# Substitutions in a minibinder against a DUF2190 family protein

Target, a DUF2190 family protein: MALEATLYQELELPIPFTVADGAGIEKGSIMEISDPNTVAVTNGDNDKIIGIAAEEKINGDGKTKLGVYIRGIFRGYAGAAGVTVGRAIISDTATGAANELVVADANSEGIIGTALETATDGQTFLFLLNPINPVLA

Starting binder: SPRPLNMDLFVKELKQAKTLKKKREVMNSFSRDEVIKEAIKIPEYAEVYENLKAQSKYISENTIFLTMAILLAKHKNPDVFDNVDYDEHQ

Predicted starting complex, target first:
């Protein structure tokens, strides 16, 4: 299941990043930095999370730029471990095909933001997108 | 200049605003201190506020304020943000 996040309230405008002209990107996908000023759908390496895709890219459409939110309030889906209001969240899987979110623990990398509601597996919840520990080029 | 918080007016104007931009303008039109003071009376939101303040070098005061305003509005009327198309951008 894709389960992409949906924008609930815009706090900052999206920032354009470079993308490869290749595989499609779903709007609401969790994005990571792959090279300087370049992003891709996260692949499970959570230490480079930068934001959420603001628009889609279709495979082979020639698009080389993509707007990415780095701040905003989104509705997302809780994964198996659930999320707790006020606590940091991470991707349950980084494949982009399952954009489920779970509570971070003390050793977690790739903090995506802060849960604004408590939710269990399969429920939607609001969160503040506020990735920390990304390295920007 | 910001208006004193009136909860009935706050919710009413948010429901009347049909775009994300207009809802943000409504929230910004009210006193930040009063909105935050009211929101943190709710224990869960007080915890959110404390956690966001602890990250203040990563999160602007404006972002923290708007987050608290949205939580307060949603607490008062869960439907206040249902009149915006969050998925539509065709």
């Amino acid at each position: 299941m894709a389960l992409e996040a949906t924008l609930y309230q815009e706090l900052e405008l999206p920032i354009p990043f470079t993308v490869a002209d290749g595989a499609g990107i779903e709007k609401g996908s969790i994005m990571e930095i792959s090279d300087p000023n370049t992003v891709a759908v996260t692949n499970g390496d959570n230490d480079k999370i930068i934001g959420i895709a603001a628009e889609e890219k279709i495979n082979g459409d020639g698009k080389t730029k993509l707007g990415v939110y780095i701040r905003g309030i989104f509705r997302g889906y809780a994964g198996a471990a659930g999320v707790t209001v006020g606590r940091a969240i991470i991707s349950d899987t980084a494949t982009g095909a399952a954009n489920e979110l779970v509570v971070a623990d003390a050793n977690s990398e790739g903090i995506i933001g802060t849960a604004l509601e408590t939710a269990t597996d399969g429920q939607t919840f609001l969160f503040l997108l506020n990735p920390i520990n990304p390295v920007l080029a | 200049s910001p208006r004193p918080l009136n909860m009935d007016l706050f919710v009413k104007e948010l429901k009347q605003a049909k775009t994300l931009k207009k809802k943000r303008e409504v929230m910004n039109s009210f006193s930040r201190d009063e909105v935050i003071k009211e929101a943190i009376k709710i224990p869960e939101y007080a915890e959110v506020y404390e956690n966001l303040k602890a990250q203040s070098k990563y999160i602007s005061e404006n972002t923290i304020f708007l987050t608290m305003a949205i939580l307060l509005a949603k607490h008062k009327n869960p439907d206040v943000f249902d009149n915006v198309d969050y998925d539509e951008h065709q």

All structures and effects on binding described here came from computational prediction, not from laboratory measurement.

## Mutant 1: R to Q at position 24, N to A at position 51

Binder R24, in helix 2, had hydrogen-bonded to the backbone of target E10, and binder N51, in helix 4, to that of target G86. The mutant ranked higher and became the working design. Q24 kept its bond, A51 packed against G86, and binder V48 and Q55 gained contacts with target L116 and T114, respectively. A small alanine may have let helix 4 settle closer, although neither substitution was tested alone.

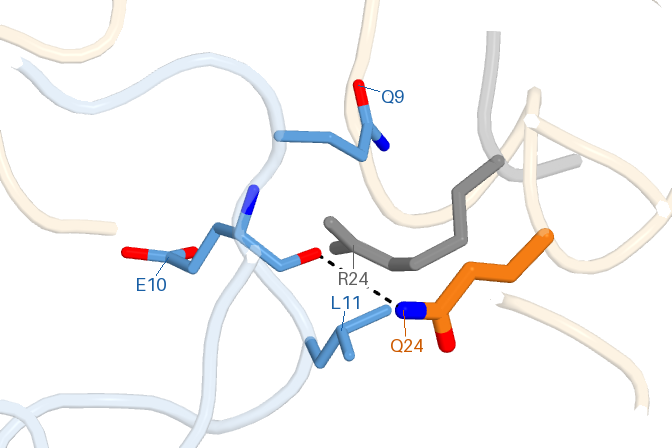
R to Q at position 24 (old side chain gray, new orange), with target Q9, E10 and L11 in blue. Here and below, any dashes link polar atoms that lie close in one sampled model; the discussion ignores those that don't recur across predictions.

## Mutant 2: E to Y at position 47, L to F at position 71

Aromatic rings replaced binder E47, which had grazed target V85, and binder L71, which had rested against target L116 from helix 5. The predicted loss was large. The binder could not be placed reliably, so crowding near L116 was only a possible explanation.

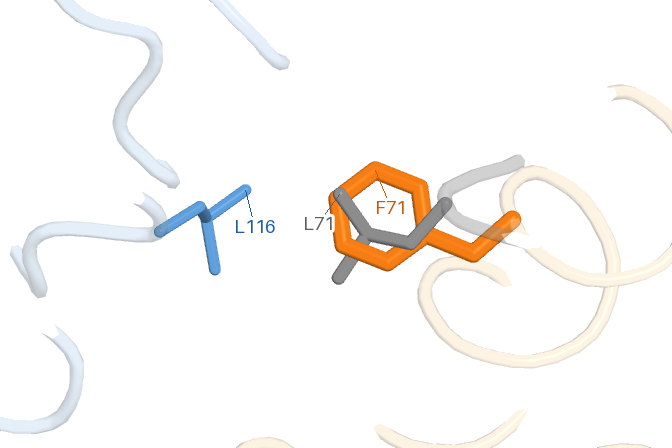
L to F at position 71, with target L116.

## Mutant 3: E to R at position 44, E to G at position 47

Both binder glutamates lay in helix 4, where E44 had packed against target V85 and E47 had brushed it. The modelled interaction got much weaker. Neither new residue held a steady target contact. Glycine may have destabilized the helix, or the charge reversal may have been unfavorable.

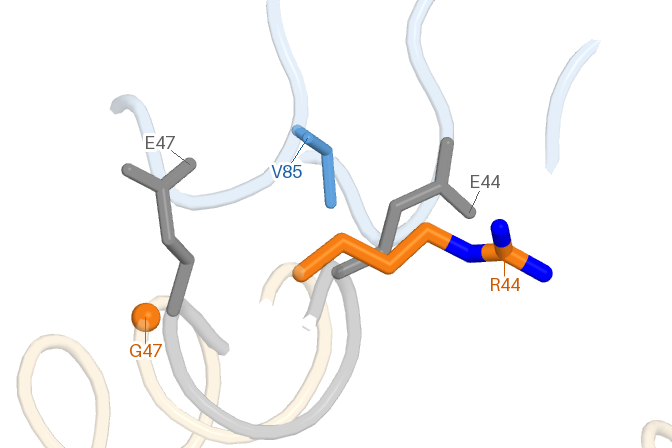
E to R at position 44 and E to G at position 47, with target V85.

## Mutant 4: L to F at position 66, L to R at position 71

These leucines in binder helix 5 had contacted target L11 and L116, respectively. The mutant ranked far lower, and no dependable binding arrangement emerged. A charge facing nonpolar L116 was a plausible cause, as was the extra bulk beside L11.

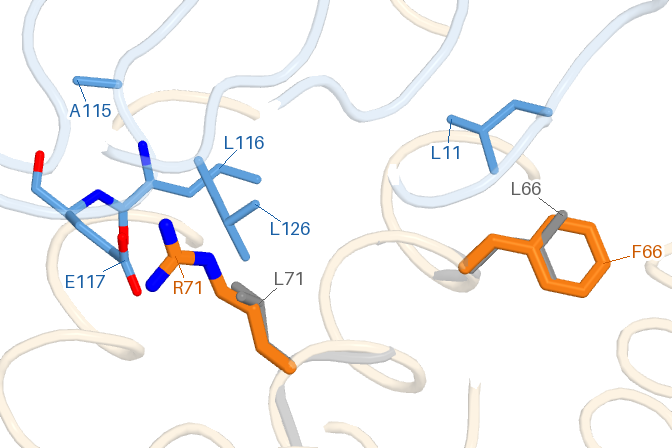
L to F at position 66 and L to R at position 71, overlaid on the earlier pose, with target L11, A115, L116, E117 and L126.

## Mutant 5: E to D at position 44

Binder E44, which had leaned on target V85, was shortened by one methylene group. This gave a predicted gain and was carried forward. D44 still packed against V85, while binder Q24 gained a hydrogen bond to the backbone of target L11 and binder H89 lost one to target Y69. The shorter acid may have fitted better, but its own contacts did not explain the improvement.

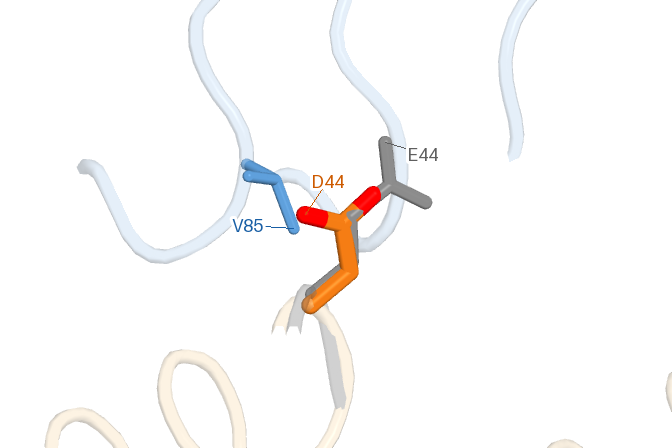
E to D at position 44, with target V85.

## Mutant 6: Y to F at position 58, F to V at position 81

In the binder's loops, Y58 had touched target I132 and bonded through its backbone to target R71, while F81 had covered target Y8 and Q9. The modelled interaction got stronger, and both substitutions entered the working design. F58 stayed on I132, but its backbone bond moved to target N130. V81 retained only Y8, and binder L20 gained packing with target L11 and L13. Removing the hydroxyl may have let the loop around position 58 sit better, though its contribution was not isolated.

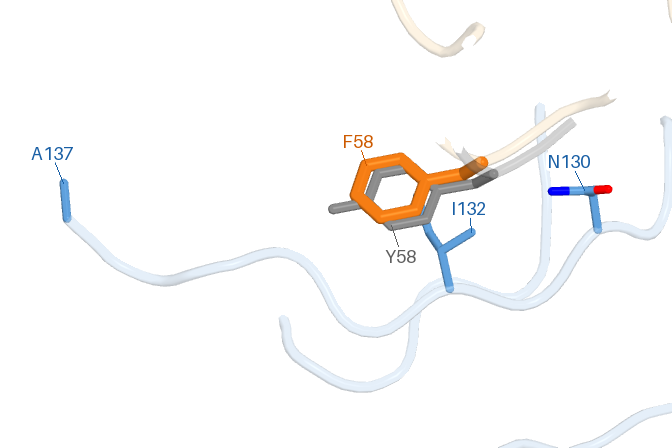
Y to F at position 58, with target N130, I132 and A137.

## Mutant 7: E to M at position 47, H to F at position 89

Binder E47 by now packed against target V85, and H89, near the binder's C terminus, had no consistent partner. Making both nonpolar brought a predicted loss. M47 still met V85 and F89 found no lasting contact, so the contacts left the result unexplained.

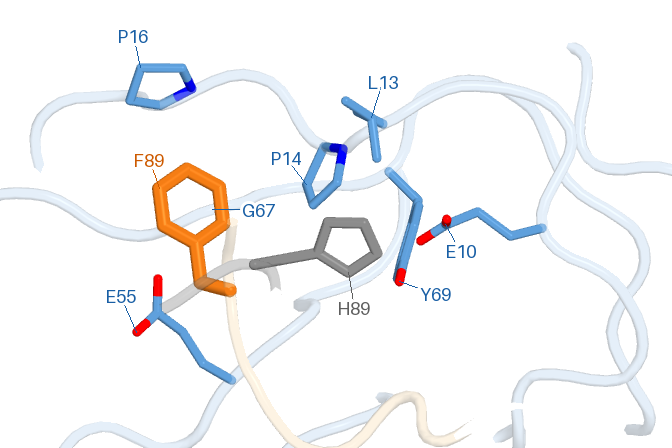
H to F at position 89, with target residues including P14, E55 and Y69.

## Mutant 8: L to R at position 52, Q to E at position 55

In binder helix 4, L52 had sat against target T114 and L128, and Q55 had hydrogen-bonded to T114. With both positions charged, the mutant ranked far lower. Its placement on the target was uncertain. Burying arginine against nonpolar L128 would probably be costly, and glutamate lacks glutamine's hydrogen-bond donor, so either could have contributed.

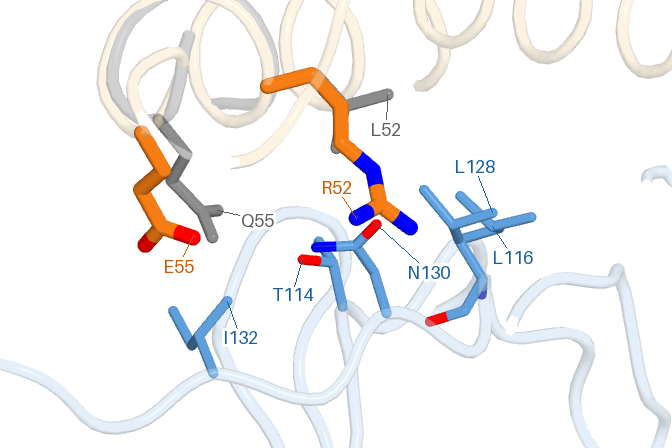
L to R at position 52 and Q to E at position 55, overlaid on the earlier pose, with target residues including T114, L128 and N130.

## Mutant 9: I to L at position 70, Y to A at position 86

Binder I70, in helix 5, had contacted target Q9 and I73, and binder loop residue Y86 had touched target L7. A large predicted loss followed. L70 kept the same partners, A86 had none, and the backbone bond of binder F58 switched from target N130 to R71. Altered branching at position 70 may have shifted the binder, or the missing ring may have mattered.

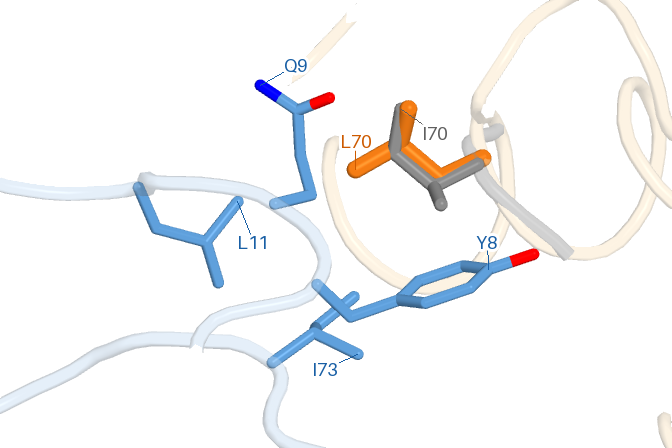
I to L at position 70, with target Y8, Q9, L11 and I73.

## Mutant 10: L to I at position 71

Binder L71, which had packed against target L116, was exchanged for its isomer. The modelled interaction got weaker. I71 still reached L116, but binder F58 lost its backbone bond to target N130. Because size and polarity hardly changed, this single substitution suggested that the site was sensitive to shape.

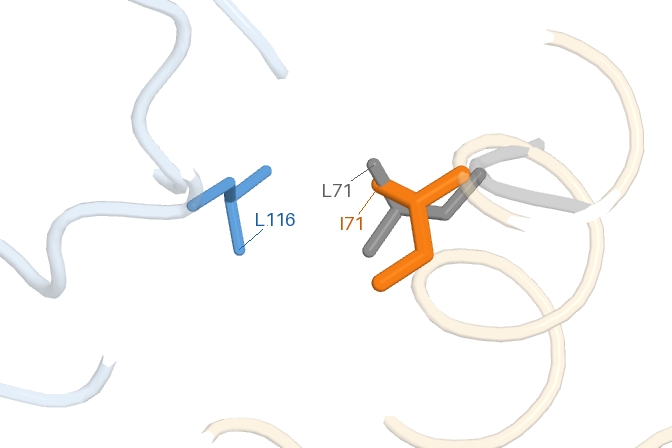
L to I at position 71, with target L116.

## Mutant 11: V to M at position 48, L to Q at position 71

Binder V48 and L71 had converged on target L116 from helices 4 and 5. The mutant ranked far below the working design and yielded no trustworthy pose. A longer methionine, a polar glutamine or both may have disrupted the hydrophobic packing around L116.

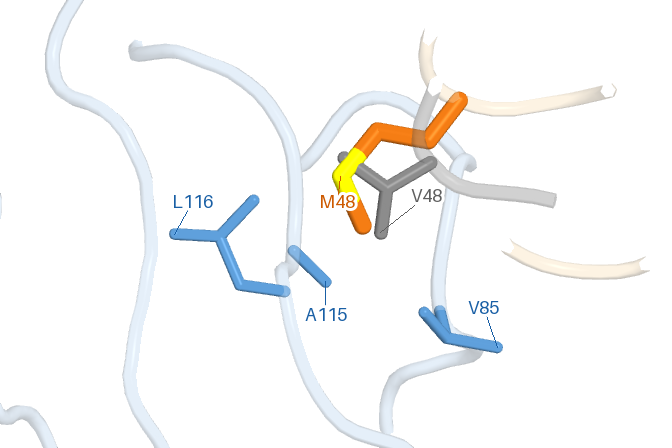
V to M at position 48, with target V85, A115 and L116.

## Mutant 12: P to Y at position 78, Y to D at position 86

Binder P78 had skimmed target Y8, and binder Y86 had lain against target L7. The ranking was essentially unchanged, and neither substitution was kept. Y78 only grazed target Y8 and Q9, D86 had no steady partner, and binder I70 and V80 replaced V81 against Y8. The ring at position 86 thus appeared dispensable, pointing tentatively to position 70 as the cause in mutant 9.

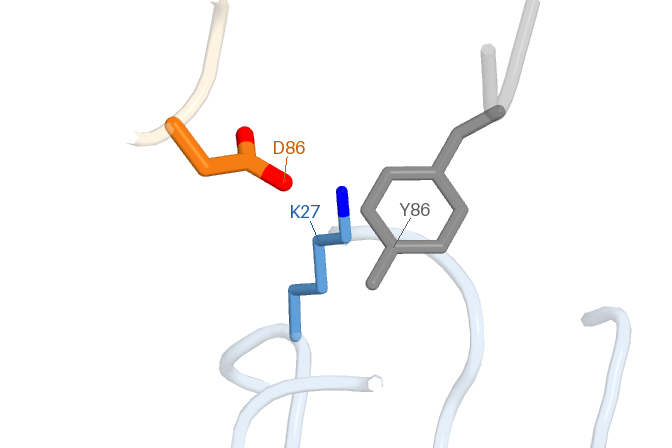
Y to D at position 86, with target K27 and the earlier binder overlaid on the new pose.

## Mutant 13: K to R at position 23, K to S at position 74

Binder K23 had made marginal contact with target Q9. Binder K74, in helix 5, had formed a salt bridge with target E117 and packed against target Y8 and L126. This pair of substitutions ranked lower. R23 hydrogen-bonded to Q9 and S74 to Y8, but these bonds apparently did not make up for the lost charge pairing and lysine packing.

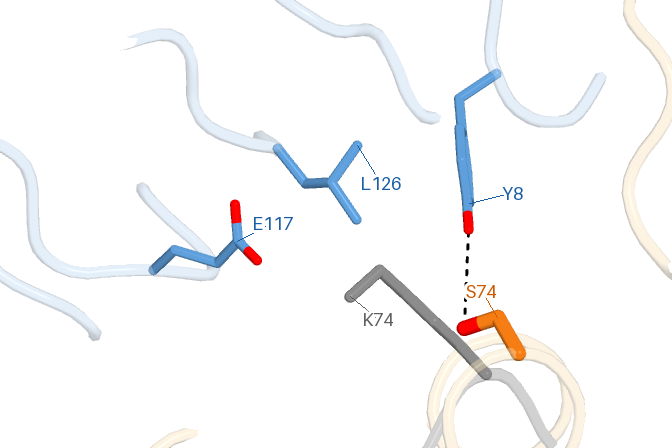
K to S at position 74, with target Y8, E117 and L126.

## Mutant 14: L to Y at position 52, K to S at position 74

Binder L52 had rested on target T114 and L128, while binder K74 had engaged target Y8, E117 and L126. The modelled interaction became far weaker. S74 again bonded to Y8, but Y52 made no stable contact, and binder Q55, L66 and Y86 lost contacts with target T114, L11 and L7, respectively. The steeper decline than in mutant 13 suggested that tyrosine fitted the leucine's site poorly.

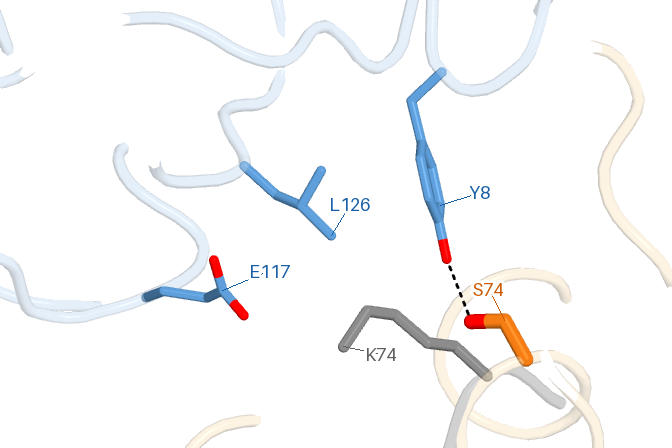
K to S at position 74, beside target Y8, E117 and L126.

## Mutant 15: L to S at position 20, V to F at position 81

Binder L20, in helix 2, had packed against target loop residues E10, L11 and L13, and binder V81 against target Y8. The result was a predicted gain, and this mutant became the working design. S20 hydrogen-bonded to target Q9 while still touching E10, and the restored F81 covered both Y8 and Q9. Binder Q24 regained its bond to the E10 backbone, and binder T67 and I70 added packing with target I73 and Y8, respectively. A small polar residue may have suited this partly polar stretch, but the broader ring could equally have been responsible.

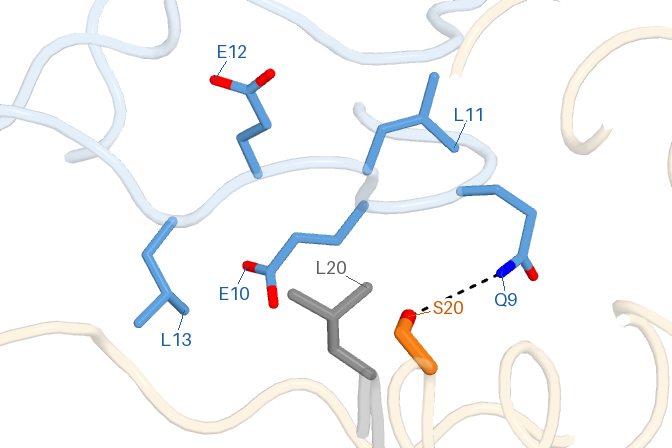
L to S at position 20, with target Q9 through L13.

## Mutant 16: S to D at position 31

Binder loop residue S31 had made no persistent target contact. Aspartate left the modelled interaction about the same and was not adopted. D31 also lacked a partner, so its charge was probably too distant to matter.

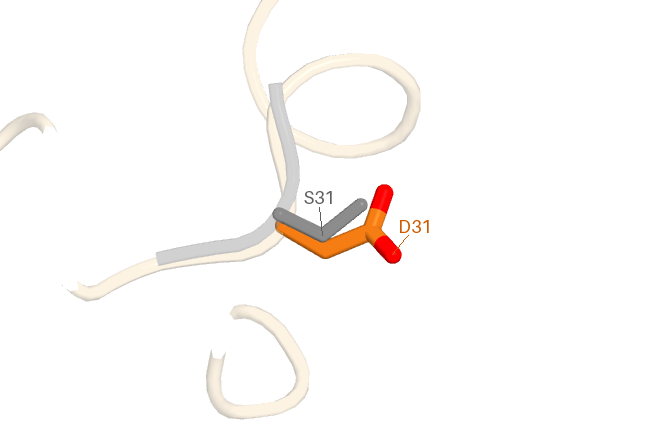
S to D at position 31, with no target residue near enough to draw.

## Mutant 17: V to A at position 84, Y to F at position 86

Binder V84 had lightly touched target Q9, and binder Y86 had packed against target L7 and hydrogen-bonded to the backbone of target Y8. There was no clear predicted gain or loss, so the working design stood. A84 lost contact, while F86 packed against Q9 instead, perhaps offsetting the missing hydroxyl.

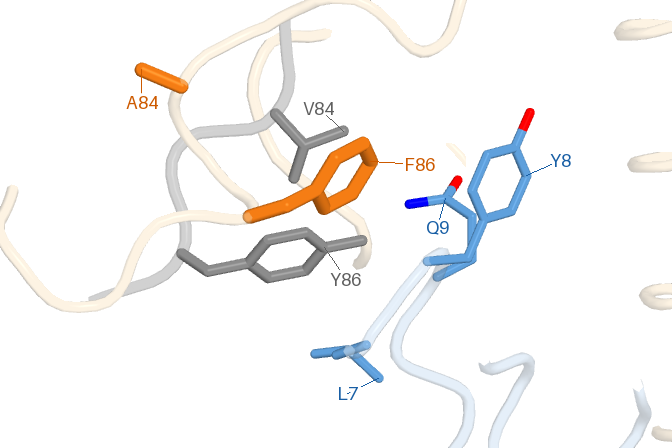
V to A at position 84 and Y to F at position 86, with target L7, Y8 and Q9 and the earlier binder overlaid on the new pose.

## Final design and the target's preferences

Mutant 15 was the best design and ranked far higher than the start. It carried S20, Q24, D44, A51 and F58, with position 81 back to phenylalanine.

Final binder: SPRPLNMDLFVKELKQAKTSKKKQEVMNSFSRDEVIKEAIKIPDYAEVYEALKAQSKFISENTIFLTMAILLAKHKNPDVFDNVDYDEHQ

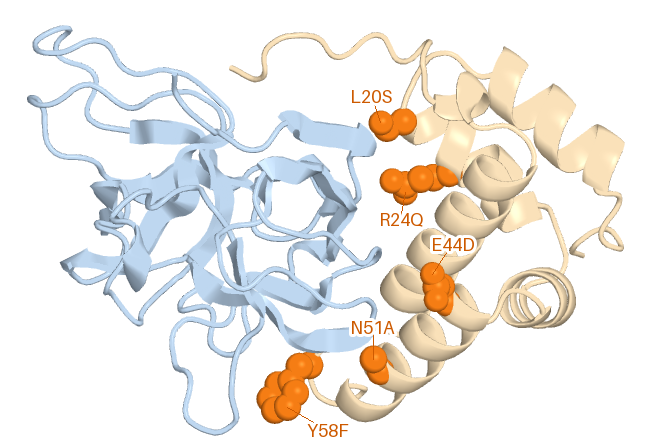
The final complex, with the target pale blue, the binder pale orange and side chains that differ from the start as orange spheres.

The predictions favored a closely fitted aliphatic core on binder helices 4 and 5: V48 and L71 against target L116, L52 against target T114 and L128, L66 against target L11, and I70 against target Y8, Q9 and I73. Beside this core, they favored keeping binder K74 paired with target E117 and binder Q55 bonded to target T114.

At the edges, higher-ranked binders placed neutral polar S20 and Q24 by target Q9 and E10, short D44 and A51 by target V85 and G86, and F58 by target N130. Only the preferences for aspartate over glutamate at binder position 44 and leucine over isoleucine at 71 were isolated; the others were inferred from paired substitutions. Binder positions 31, 78, 84 and 86 appeared more tolerant.

The predictions argued against charged, polar or bulkier replacements in the core, and even against altered branching there. They also disfavored the mutants that shortened binder K74 or replaced binder E47, although the role of that glutamate remained unclear.